# A minibinder against the sesame Bet1-like protein

The target is the Bet1-like protein from Sesamum: MEGSEANFVMLRLRHLRENLEELDREFGRLAVNGQVAGQVQRADLDTVQTTIRSSLVASTALWNAL

The starting minibinder is: MTPAEKEARKKELLRQATAVLATSIKSRMRSARIILDILRKGDPSPEEDATIHANTQNIVTIGVNSLGRVGELLQEVKEVDL

Co-folded model of the target and the binder:
């Protein structure tokens, strides 16, 4: 059942990417709307977005290895 | 290994890597939601600032550990063909 296993992994990766992209947008809206005033809070948000984006890169690597 | 056995091994490794990433994202999304809820409310207290930072550190720790594991699994995929 090679095709169905690959389809399951591909579907799961697509859902993961959608979730990560939504989360990235939510944090981006906070920064644009001026809802994050402190430099420490900005550093924390930048750190979170960096890990989200690293996970998107990892998901792309997994997708390409399929 | 036979070619069929190599393909089965690579697919299992990729399934495991995808599962590691999925578990990591679920855990990190919970911490991210806590941070978002505090920041949307506005004017975080010093206690809420500490909560933001603690959840950021949790996201970093889970992320580093899970991406390290994903990297190891992807290296194993590469090595199946060697």
């Amino acid at each position: 059942m090679e095709g169905s296993e690959a389809n399951f992994v591909m579907l799961r990766l697509r859902h993961l990417r959608e979730n990560l992209e939504e989360l990235d947008r939510e944090f981006g809206r906070l920064a644009v709307n001026g809802q994050v005033a402190g430099q420490v809070q900005r550093a924390d948000l930048d750190t979170v977005q960096t890990t989200i984006r690293s996970s998107l890169v990892a998901s792309t690597a997994l997708w390409n290895a399929l | 290994m036979t070619p069929a056995e190599k393909e089965a091994r690579k697919k299992e490794l990729l399934r495991q890597a995808t599962a590691v990433l999925a578990t990591s994202i679920k855990s990190r999304m919970r911490s991210a939601r806590i941070i978002l809820d505090i920041l949307r409310k506005g004017d975080p207290s010093p206690e809420e600032d500490a909560t933001i930072h603690a959840n950021t550190q949790n996201i970093v720790t889970i992320g580093v550990n899970s991406l390290g594991r994903v990297g190891e699994l992807l290296q194993e995929v590469k090595e199946v063909d060697l």

All structures and changes in binding described here come from computational prediction, and none from laboratory measurement.

## Helix 2 and the middle of the target

If you make D49W in this binder, predicted binding goes down sharply. D49, on helix 2, hydrogen-bonds to target Q41, whereas the tryptophan variant cannot be placed reliably on the target. A bulky ring probably suits this small polar site poorly, though there is no trustworthy structure to confirm it.

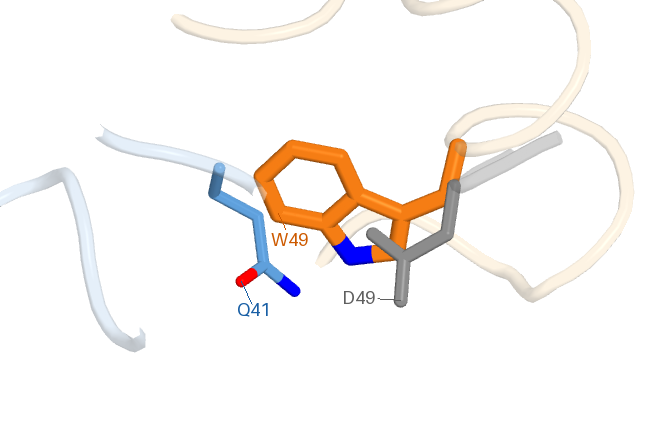
D49W beside target Q41, with the old side chain in gray, the new one in orange and target residues in blue. Each close-up shows one of several predicted models, with close polar atoms joined by dashes; the text counts only contacts that most of the models share.

With T56D, modelled binding deteriorates severely relative to the parent sequence. Binder T56, two turns further along, rests against target D44, T47 and V48, and the variant has no dependable binding mode. Aspartate removes a methyl group and would bring a negative charge next to target D44, so repulsion is a likely cause. The starting design remains the parent.

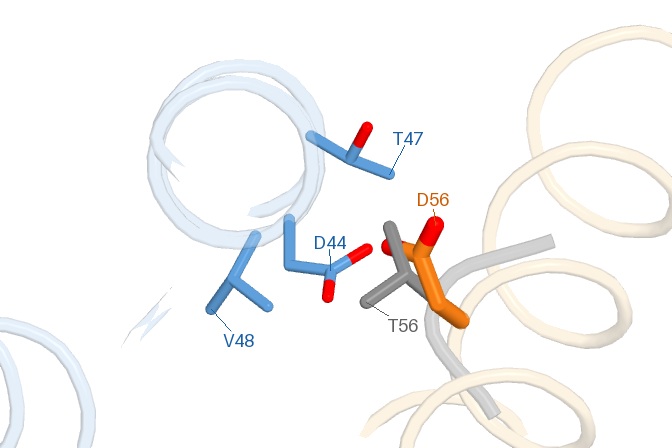
T56D with target D44, T47 and V48.

## Along the target's C-terminal helix

As far as predicted binding goes, S24F is highly beneficial. The serine on helix 1 has no consistent partner, while phenylalanine reaches target T51. Binder M29 also picks up target L23 and binder L67 picks up target S55, although binder R28 loses its hydrogen bond to that serine. The ring plausibly fills space that the small side chain leaves open. This variant becomes the parent sequence.

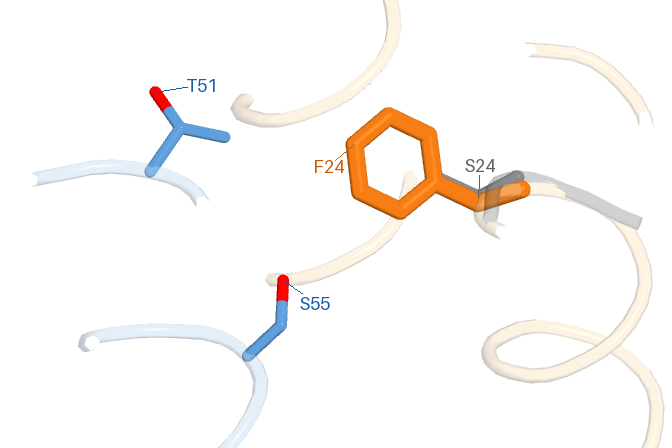
S24F with target T51 and S55.

With L74K in place, computed binding falls steeply. L74, late in binder helix 2, lies against target L62, and with lysine the complex is too uncertain to interpret. Placing a charge against a leucine is presumably costly, and the mutation is dropped.

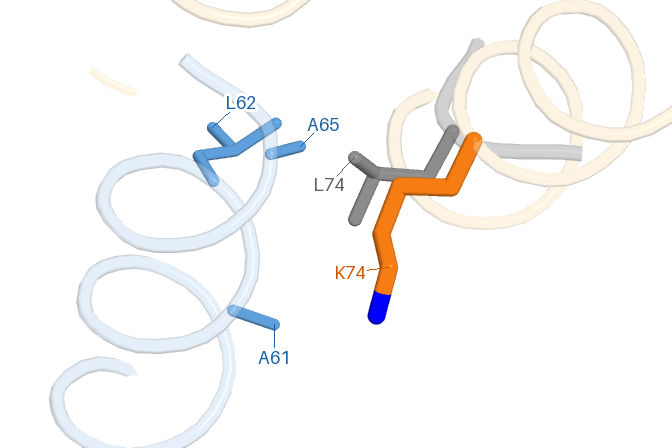
L74K with target A61, L62 and A65.

Predicted binding after L74F is worse than that of the parent sequence. The ring keeps target L62 and adds A61 and A65, but helix 1 rearranges its contacts: binder T18, L21 and F24 lose target R12, L16 and T51, respectively, and binder K26 approaches the like-charged target R12. Taken with the lysine result, this suggests a site for a nonpolar side chain of moderate size. Leucine stays.

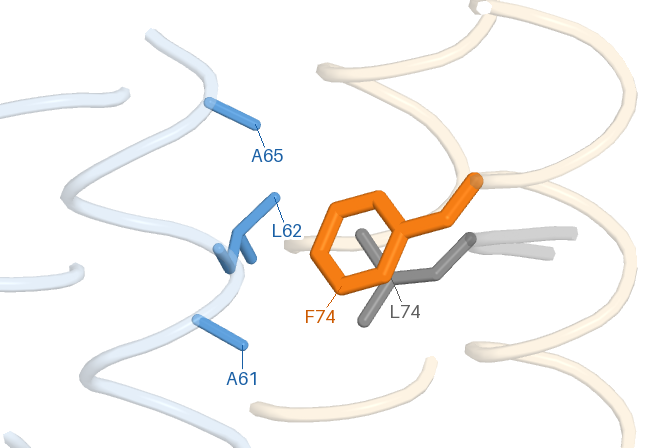
L74F with target A61, L62 and A65.

## The ends and center of the binding face

Should R15L be made, recognition of the target is expected to continue essentially unaltered. Both side chains touch target V9 from the early part of helix 1, so the hydrocarbon stem of arginine may already do what leucine can. A new salt bridge between binder K11 and target E5 brings no evident advantage, and R15 is retained.

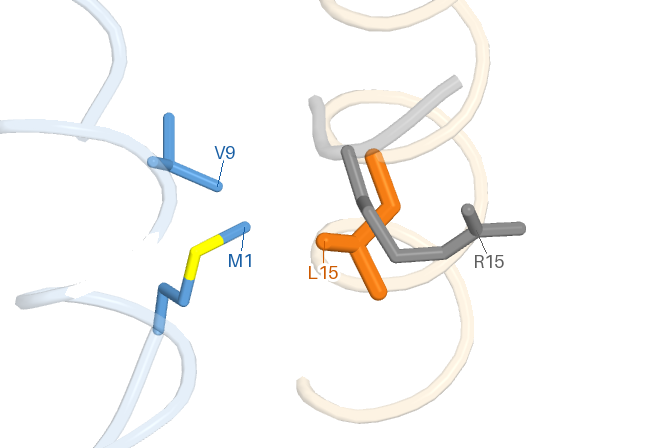
R15L with target M1 and V9.

If you make F24Y, modelled binding stays put. Where phenylalanine sits against target T51, tyrosine only grazes T51 and S55, while binder L21 gains target L62. The added hydroxyl seems tolerated without being useful, and the parent keeps F24.

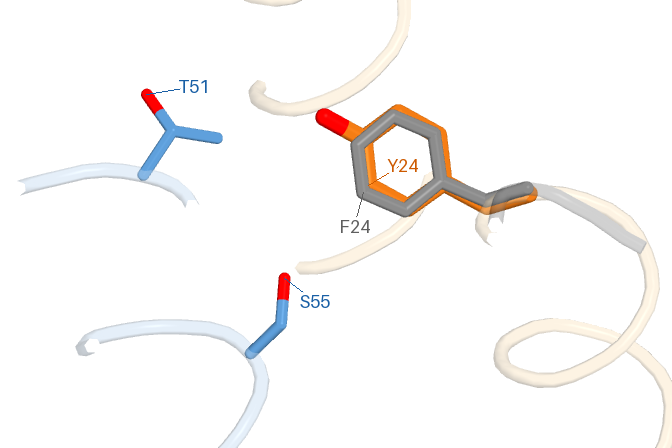
F24Y with target T51 and S55.

For I35T, predicted binding deteriorates relative to the parent sequence. Either residue, late in helix 1, meets target F27, but nearby binder L39 moves from target L30 to L45. Threonine is smaller and more polar, so it probably covers the aromatic ring less well even though the contact survives. Isoleucine is kept.

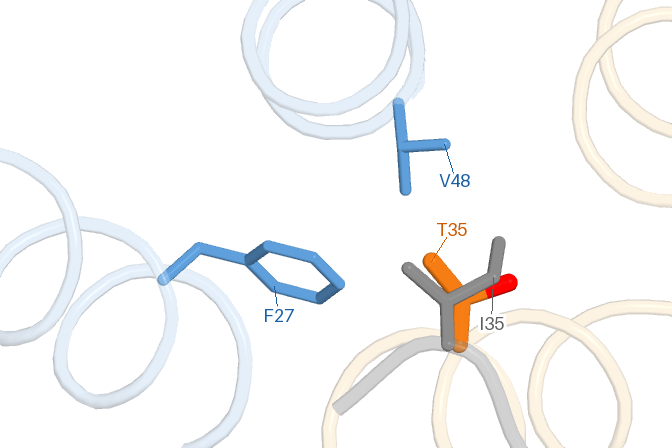
I35T with target F27 and V48.

For computed binding, L67I is neutral. Both isomers lie against target S54 and S55 from helix 2, suggesting some freedom in side-chain shape, and the parent keeps leucine. Binder F24 loses target T51 here without apparent cost, a warning against crediting that contact with the whole effect of S24F.

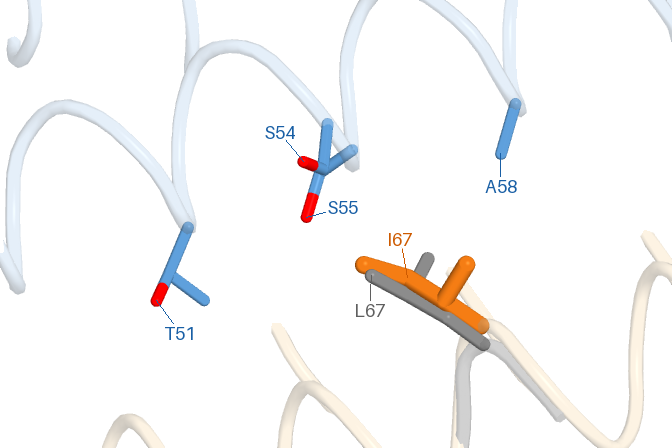
L67I with target T51, S54, S55 and A58.

With F24H in place, predicted binding falls a long way. Histidine trades packing against target T51 for a hydrogen bond to target S55. Binder L21 gains target L62, but it does so with tyrosine too, so that hardly explains the loss. Since phenylalanine and tyrosine both do much better than serine or histidine, the position appears to favor a large, mostly nonpolar ring. F24 stays.

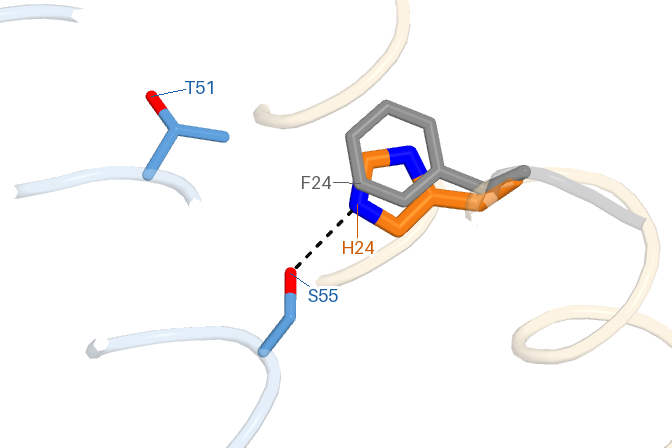
F24H with target T51 and S55.

## Helix 1 and its surroundings

Modelled binding after I25T is better than that of the parent sequence. Isoleucine, midway along helix 1, leans on target L20, while threonine only brushes target L16 and N19, and the binder shifts position. Binder L14 leaves target A65 and L66 for E5 and A6, binder K11 meets target E5, and binder T18 loses target V9. The local contacts do not explain the gain, though a smaller side chain may let the helices settle differently. I25T joins S24F in the parent.

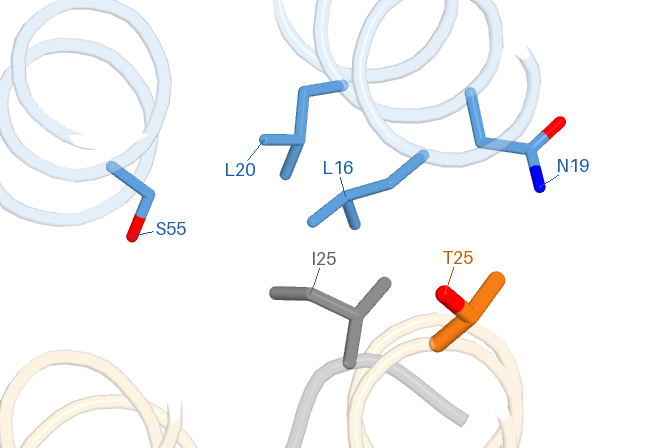
I25T with target L16, N19, L20 and S55.

Should L14Y be made, recognition is predicted to remain much the same. Tyrosine lies against target E5, A6 and V9, just as leucine does in this parent. The larger side chain finds no new partner near the target's N-terminus and is not carried forward.

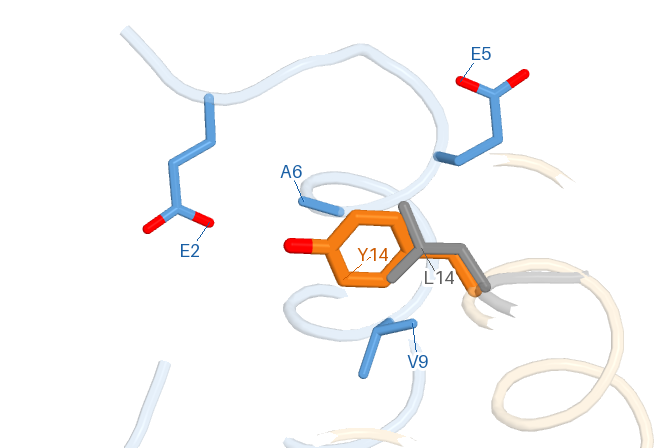
L14Y with target E2, E5, A6 and V9.

If you make G63S, computed binding holds steady. The glycine on helix 2 has no lasting contact, and serine only skims target T51 and S55. Binder L74 regains target L62 as binder L67 loses it, binder A22 leaves target R12, and the hydrogen bond from binder R28 to target S55, present again in this parent, disappears. These changes may be minor or may cancel, and glycine is retained.

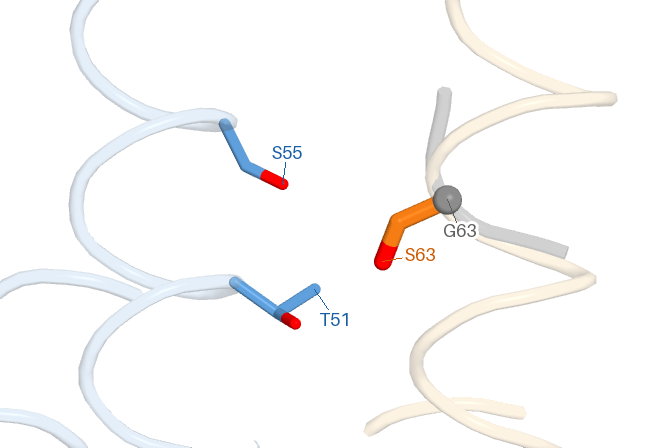
G63S with target T51 and S55.

With R28L, predicted binding improves on the parent sequence. Arginine, on helix 1, touches target L23 and hydrogen-bonds to target S55, whereas leucine settles against target I52. Binder L14 returns from target E5 and A6 to A65 and L66, binder R15 regains target V9, and binder K11 leaves target E5. In these largely hydrophobic surroundings, a nonpolar side chain is probably worth more than a hydrogen bond that comes with a charge. The mutation is carried forward.

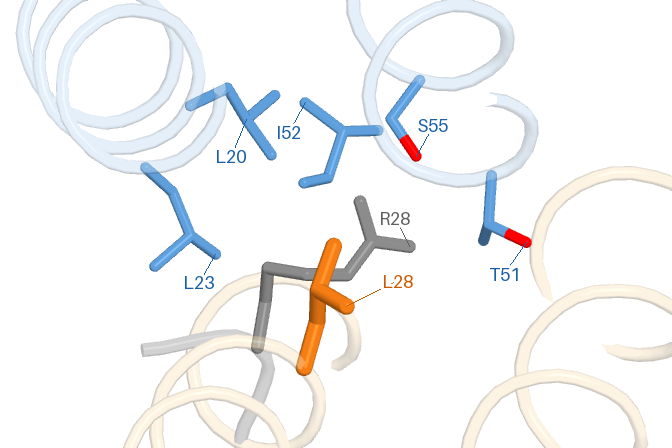
R28L with target L20, L23, T51, I52 and S55.

On this new parent, L14Y is neutral for modelled binding. Leucine now contacts target A65 and L66, while tyrosine goes to target E5, A6 and V9. Binder L21 gains target R12 and L13, but binder R15 and T18 lose target V9, and binder A17 loses target L62. This end of helix 1 seems able to use either end of the target about equally well. L14 stays.

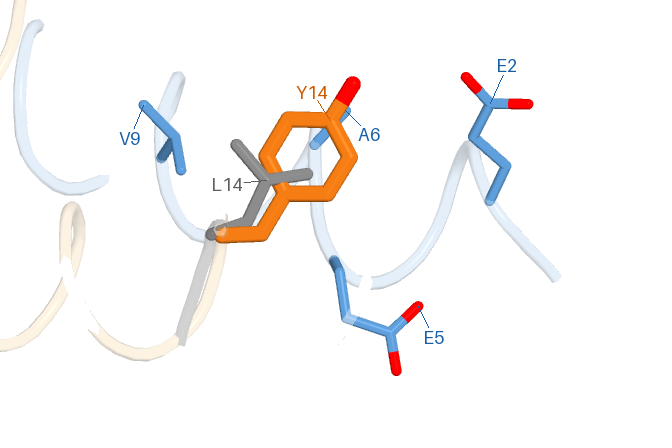
L14Y, with the old binder laid onto the new pose, beside target E2, E5, A6 and V9.

With T23I in place, predicted binding stays level. Neither side chain at this helix 1 position keeps up a contact with the target, so the extra hydrocarbon presumably has nothing to cover. Binder L21 loses target S55 and binder L74 loses target A61 without evident penalty. The parent is unchanged.

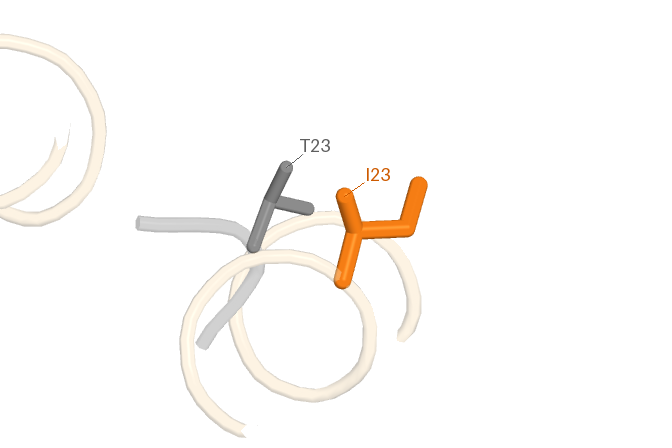
T23I, with no target residue close enough to be drawn.

## The whole interface

The best design carries S24F/I25T/R28L and is predicted to bind far better than the start, with a confidently modelled interface.

Its sequence is: MTPAEKEARKKELLRQATAVLATFTKSLMRSARIILDILRKGDPSPEEDATIHANTQNIVTIGVNSLGRVGELLQEVKEVDL

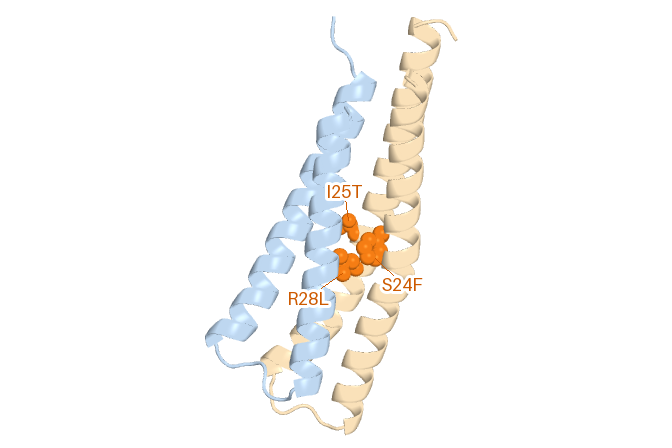
The final complex, with the target in pale blue, the binder in pale orange and the S24F/I25T/R28L side chains as orange spheres.

The predictions favor a long, mostly nonpolar face built from both binder helices. On helix 1, that means a phenylalanine or tyrosine at 24 near target T51, threonine over isoleucine at 25 beside target L16 and L20, leucine over arginine at 28 against target I52, and isoleucine over threonine at 35 on target F27. Binder L21, A32, L36 and L39 extend this face, and binder R33 and R40 form salt bridges with target E26, although no variant tests these positions.

On helix 2, the predictions favor aspartate at 49 to hydrogen-bond with target Q41, an uncharged threonine at 56 beside target D44, and leucine at 74 against target L62. Binder positions 14, 15, 23, 63 and 67 tolerate the mutations tried. The changes to avoid, by these predictions, are a bulky ring at 49 or 74, an acid at 56, a lysine at 74, and smaller, more polar side chains at 24 or 35, even when one offers a new hydrogen bond.